Biochemist: A tryptophan sits among the strands of this site. What protein are we looking at?

Structural biologist: The target is a subtilisin inhibitor domain-containing protein from Nonomuraea. Every structure and binding effect here is computed, not measured.

Biochemist: The target sequence is: MRAIKILALTGAFMMAATAPALAEQRPRSSLKVAVTVADTAKTVRLTCDRDGGDHPTPRAACRLLRAVKGRPARLEVRKNPICTKEFRPHTVEIWGAWRGKPVRFTKTYSNACLMKAAGGAVFTL

The starting nanobody is: QLQLVESGGGLVQAGGSMRLSCAASRNTYGFSVGWHRQAPGKQRELVAKILRDWPNYADSVKGRFTISRDNTKNTVYLQMNSLKVEDTAVYYCAALDFDKSKFYWGQGTQVTVSS

Predicted starting complex, target first:
Amino acid sequence: MRAIKILALTGAFMMAATAPALAEQRPRSSLKVAVTVADTAKTVRLTCDRDGGDHPTPRAACRLLRAVKGRPARLEVRKNPICTKEFRPHTVEIWGAWRGKPVRFTKTYSNACLMKAAGGAVFTL
Amino acid sequence: QLQLVESGGGLVQAGGSMRLSCAASRNTYGFSVGWHRQAPGKQRELVAKILRDWPNYADSVKGRFTISRDNTKNTVYLQMNSLKVEDTAVYYCAALDFDKSKFYWGQGTQVTVSS
Repeated sequence: MRAIKILALTGAFMMAATAPALAEQRPRSSLKVAVTVADTAKTVRLTCDRDGGDHPTPRAACRLLRAVKGRPARLEVRKNPICTKEFRPHTVEIWGAWRGKPVRFTKTYSNACLMKAAGGAVFTL
Repeated sequence: QLQLVESGGGLVQAGGSMRLSCAASRNTYGFSVGWHRQAPGKQRELVAKILRDWPNYADSVKGRFTISRDNTKNTVYLQMNSLKVEDTAVYYCAALDFDKSKFYWGQGTQVTVSS
């Protein structure tokens, strides 16, 4: 009796076979995003493809990540931004999985303007 | 609460090596743990960090410094080789708890590199 719930979706067998079993096996996109300035940090969890988590703008953030196939290093929302030369470092850390593949990203930006020019909504917590 | 205790700092000549240790009061595998440094009159800067088993380094220390962790001892290490006078600073261990949006900081250890 205990093993049956796991095997209910084998082959052309049925019922629960009409359920979207393949959707249940879909690789997840779940990321932790942190932005650190000085000795304080904001952290959120961002899920995509069911866009959500406690990120303030999950739909906008996930749209940006989908455009770069989940690769935060490729984010460049504004090209050649005009920013001050203020030095107030903002460190972005992203860790988790994008559709089953590991995601690891760390970058320090010289200031908030440069950080937001790169990552937009993704880094705006 | 998480407590972090640094050890291993001191005086070393340029070109020398030193190893810093950061002992945590509990498991930090889910934390981003790293080393920051602050020279007199400068802002604190990230030197190296390790998230799970994935290190990242500031450009100024790549190839000279190595961060590693021993999860059985709840300890993170910073091996510093080819030290330069500009590496002189107070080095702080820090751990970021992603769930609580909180940094935990050690008291710092002085590293002085003399020419």

Numbering is sequential along each chain, not by an antibody scheme, and all mutations are in the binder. Its CDR2 residues L51 and R52 rest against that tryptophan, W95. What do L51D and R52L do to binding?

Structural biologist: They weaken predicted binding sharply, leaving no reliable placement. A carboxylate may be poorly suited to lie against the indole, though either mutation could be responsible.

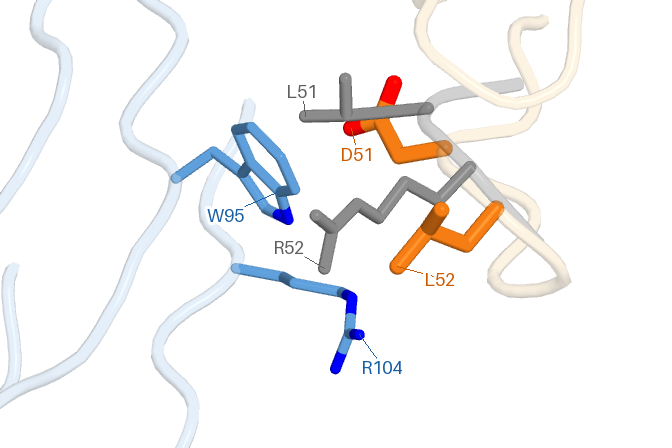
R52L and L51D near target W95 and R104, with old side chains gray, new ones orange and target residues blue. Here and below, any dashes link polar atoms that lie close in one sampled model; a bond that most other predictions lack is treated as absent in the text.

Biochemist: S32 in CDR1 hydrogen-bonds to target E93, while F98 in CDR3 touches target K32, A34 and E93. Is the binder improved by S32Y and F98E with R52L?

Structural biologist: It appears not; predicted binding is much worse, with no trustworthy complex. Glutamate may be repelled by target E93, but its effect isn't isolated.

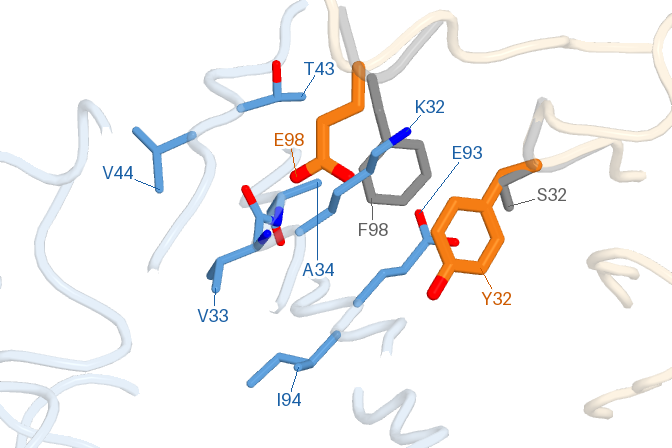
F98E and S32Y, overlaid on the earlier pose, near target K32, A34, T43 and E93.

Biochemist: L96 in CDR3 touches target A41. What would you expect from L96A together with L51R?

Structural biologist: Probably much weaker binding. The docking is uncertain, but shortening one leucine and charging another plausibly costs hydrophobic packing.

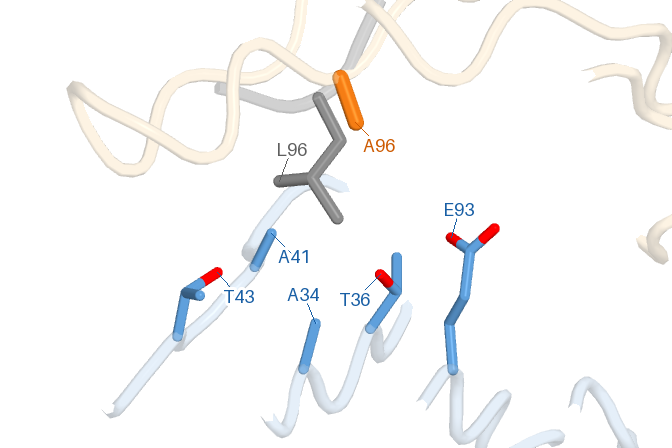
L96A near target A34, T36, A41 and T43.

Biochemist: W54 in CDR2 leans on target R104, and F103 in CDR3 covers target T36, D39, T40 and A41. Which binds more tightly, the variant with W54Y and F103N or the working design?

Structural biologist: Neither; the predictions look equivalent, so the starting sequence stays. Y54 still meets target R104, suggesting that another aromatic ring can serve, while N103 only grazes the phenylalanine's partners.

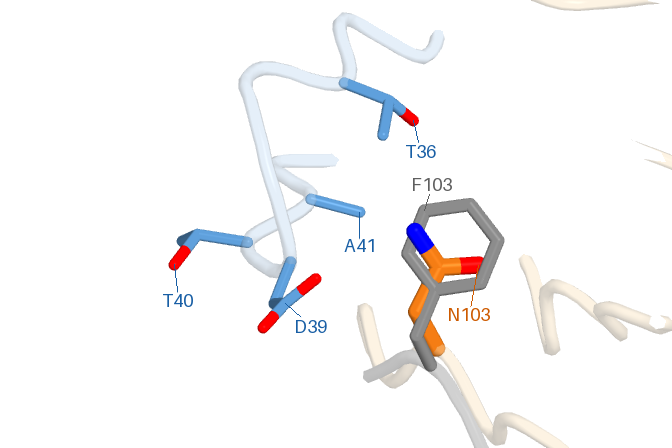
F103N beside target T36, D39, T40 and A41.

Biochemist: F31 in CDR1 has no persistent contact, and R52 lies on target W95. Do F31D and R52F make the binder stickier?

Structural biologist: Yes, far stickier in the prediction, and this becomes the working design. F52 lies against target W95, while D31 has no steady partner. F98 shifts from target A34 and E93 to V44 and R45, and binder D99 moves its salt bridge from target K32 to R45. Aromatic packing and this rearrangement may both help, but neither mutation can take sole credit.

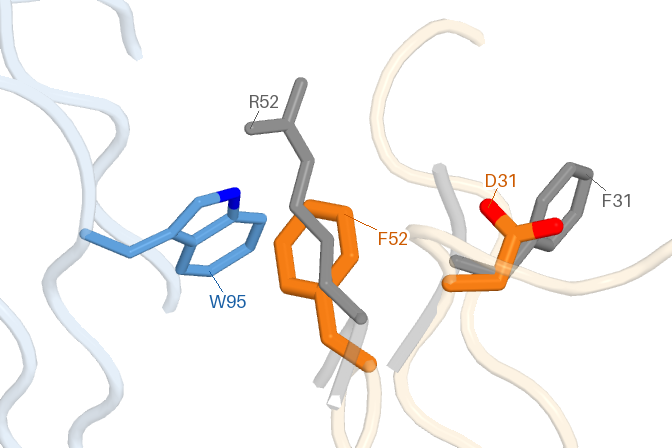
R52F and F31D with target W95.

Biochemist: L96 now touches target T43, while L51 and F103 keep their partners. What do L51F, L96F and F103H do to binding?

Structural biologist: They greatly weaken modelled binding, and no convincing arrangement emerges. Rings in place of the leucines may crowd the interface.

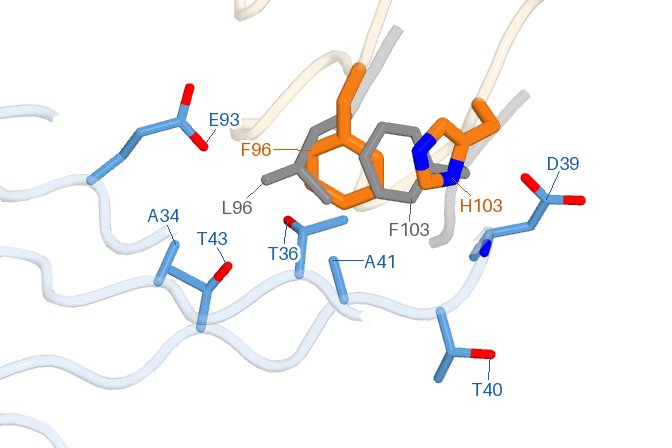
F103H and L96F near target T36, D39, A41 and T43.

Biochemist: G30 in CDR1 brushes target W95, and K49 in CDR2 touches target T106 and forms a salt bridge with E93. Is the binder improved by G30A and K49E?

Structural biologist: It appears not; predicted binding falls steeply, without a dependable pose. Charge reversal probably turns attraction to target E93 into repulsion, although losing glycine's flexibility could also matter.

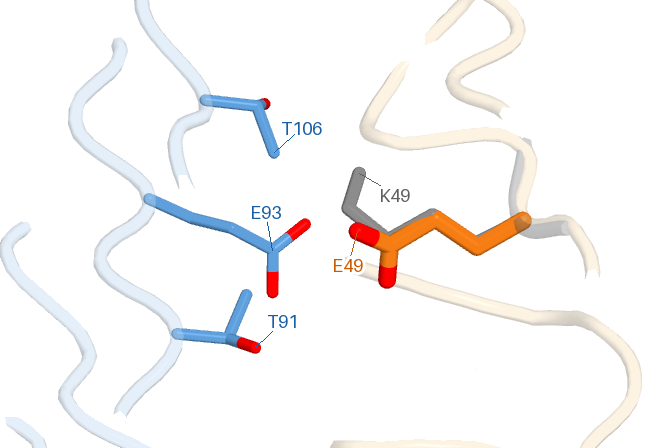
K49E, overlaid on the earlier pose, near target T91, E93 and T106.

Biochemist: Return to W54, against target R104, and F103, over the patch around target D39. What would you expect from W54D and F103Q?

Structural biologist: Probably a large loss of binding. Both new side chains hardly reach their partners. Since tyrosine and asparagine are tolerated together here, I suspect the missing ring at 54, though the backgrounds differ.

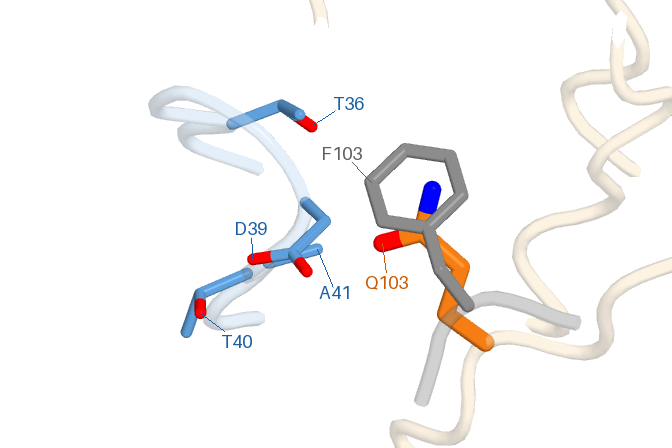
F103Q beside target T36, D39, T40 and A41.

Biochemist: Y29 in CDR1 lacks a steady contact, and F103 still covers that patch. Which binds more tightly, the variant with Y29F and F103I or the working design?

Structural biologist: The variant, by prediction, so both mutations carry forward. I103 sits against target T36 and D39, while F29 finds no regular partner. Binder D31 gains a salt bridge to target K32, plus packing and a hydrogen bond with W95. Binder N56 and W105 let go of target T106 and D39, respectively. Isoleucine may fit better, or CDR1 may settle differently.

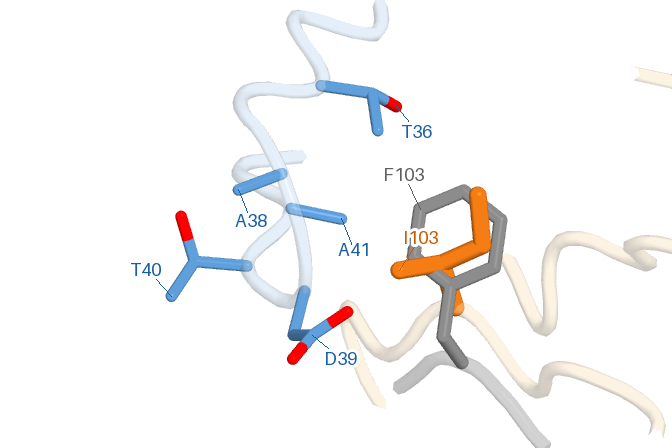
F103I beside target T36, A38, D39, T40 and A41.

Biochemist: S32 hydrogen-bonds to target E93, while T28 in CDR1 and K100 in CDR3 make no lasting contact. Do T28I, S32R and K100A make the binder stickier?

Structural biologist: Yes, it is predicted to be stickier, and all three join the working design. R32 forms a salt bridge with target E93 and a hydrogen bond to T36; I28 and A100 remain unengaged. On the binder, framework R44 pairs with target D39, K49 hydrogen-bonds to target T106, N56 returns there, and D31 loses its contacts. Arginine's reach and charge offer a plausible explanation, though it isn't tested alone.

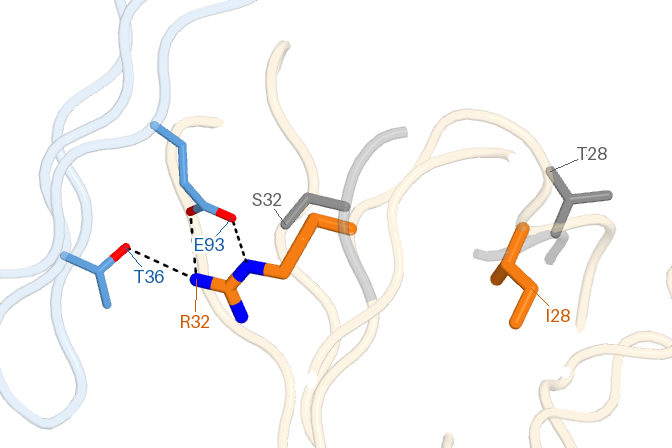
S32R and T28I with target T36 and E93.

Biochemist: W54 now spans target R104, F105 and T106. F98 nestles among target K32, T43, V44, R45 and W95, and I103 meets target T36, D39 and A41. What do W54F, F98L and I103F do to binding?

Structural biologist: They severely weaken computed binding, with no credible placement. All remain hydrophobic, so shape probably matters.

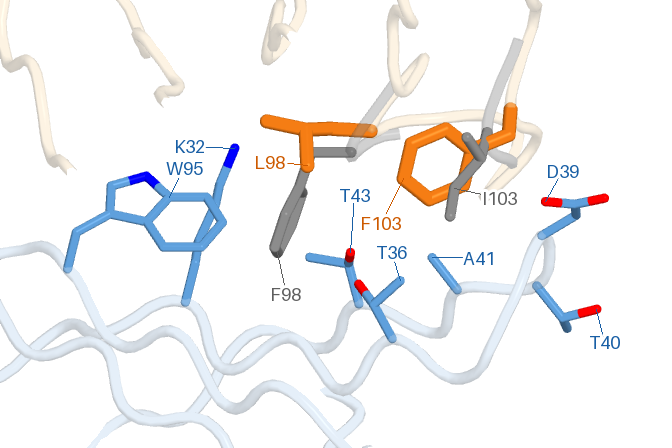
F98L and I103F near target K32, T36, D39, T43 and W95.

Biochemist: L51 and F98 both touch target W95. Is the binder improved by L51V and F98V?

Structural biologist: It appears not; predicted binding is far worse. Both valines still reach W95, but V98 lacks the contacts with target V44 and R45 and the backbone hydrogen bond with T43. Binder D99 also loses its salt bridge. Although F52 and W54 close in on target W95, the shorter side chains probably underfill the site.

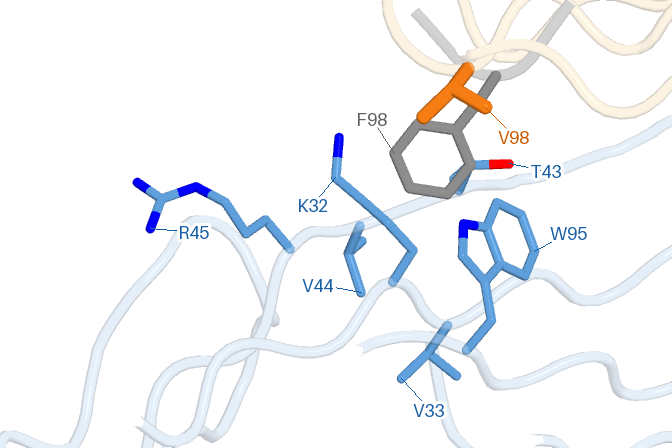
F98V among target K32, T43, V44, R45 and W95.

Biochemist: R32 engages target T36 and E93, and D99 pairs with target R45, which F98 also touches. What would you expect from R32K, F98L and D99E?

Structural biologist: Probably far weaker binding. There is no reliable pose to inspect, but the charges are preserved, which points to side-chain geometry or the lost ring.

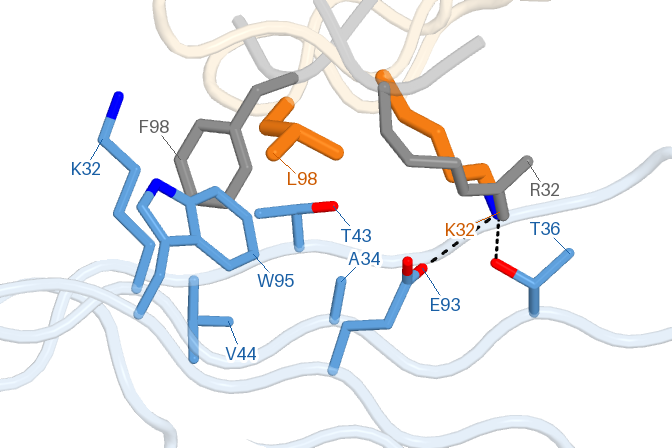
F98L and R32K near target K32, T36, T43, E93 and W95.

Biochemist: N56 in CDR2 touches target T106, and I103 lies on target T36, D39 and A41. Which binds more tightly, the variant with N56T and I103F or the working design?

Structural biologist: The working design is predicted to. T56 scarcely reaches target T106, F103 keeps target T36 and A41 but not D39, and R32 loses its hydrogen bond to target T36. Those losses may outweigh L96's new contact with target T43.

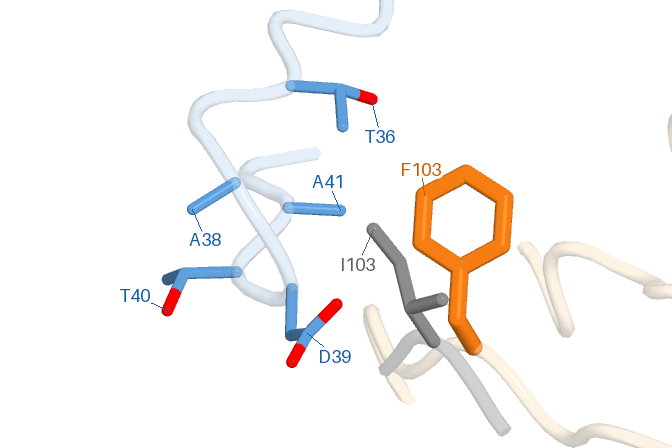
I103F beside target T36, A38, D39, T40 and A41.

Biochemist: S101 in CDR3 hydrogen-bonds to target T43, where F98 also makes a backbone hydrogen bond, and I103 holds its usual patch. Do F98Y, S101N and I103S make the binder stickier?

Structural biologist: No, much less sticky in the prediction, with the docking unresolved. Polar replacements may disturb how CDR3 lies along the target, but no contacts are available to confirm that.

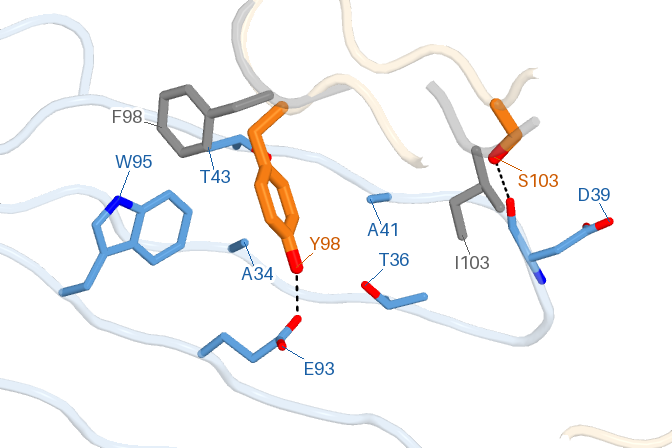
F98Y and I103S near target T36, D39, T43, E93 and W95.

Biochemist: F98 and D99 both engage target R45. What do F98Y and D99S do to binding?

Structural biologist: They greatly weaken predicted binding. Y98 hydrogen-bonds to target E93 and touches A34, T43 and W95, leaving K32, V44 and R45. S99 has no stable partner, and R32 and I103 lose target T36. The hydroxyl may redirect the ring, or losing the salt bridge may free the loop.

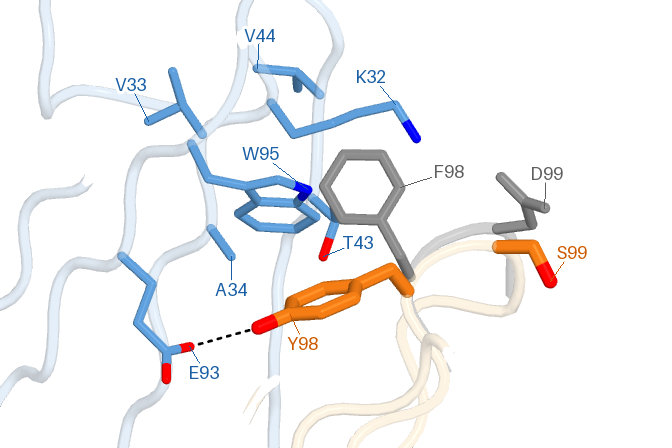
F98Y and D99S near target K32, A34, T43, E93 and W95.

Biochemist: Which design comes out best overall?

Structural biologist: The one carrying T28I, Y29F, F31D, S32R, R52F, K100A and F103I. It has a confidently modelled interface and far better predicted binding than the start.

Its sequence is: QLQLVESGGGLVQAGGSMRLSCAASRNIFGDRVGWHRQAPGKQRELVAKILFDWPNYADSVKGRFTISRDNTKNTVYLQMNSLKVEDTAVYYCAALDFDASKIYWGQGTQVTVSS

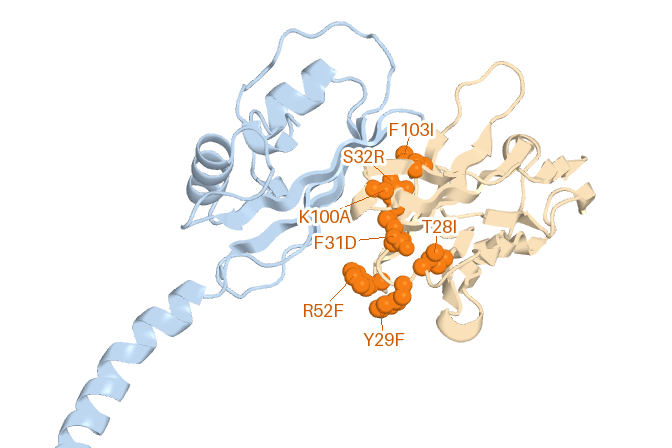
The final complex, with the target pale blue, the binder pale orange and side chains that differ from the start as orange spheres.

Biochemist: So what does this target want from a binder?

Structural biologist: The predictions favor positive side chains, R32 and K49, around target E93, leucine at 51 against target W95, and an aromatic at 54 over target R104. In CDR3 they favor phenylalanine at 98 between target W95 and the T43 strand, aspartate at 99 for target R45, serine at 101 for target T43, and isoleucine at 103 beside target T36 and D39. Framework Q43 and R44 add contacts with target F87 and D39, respectively.

They disfavor variants with acids at 49, 51, 54 or 98, and every tried replacement of L51 or F98, even hydrophobic ones. Because the mutations come in combinations, each single-position preference remains an inference.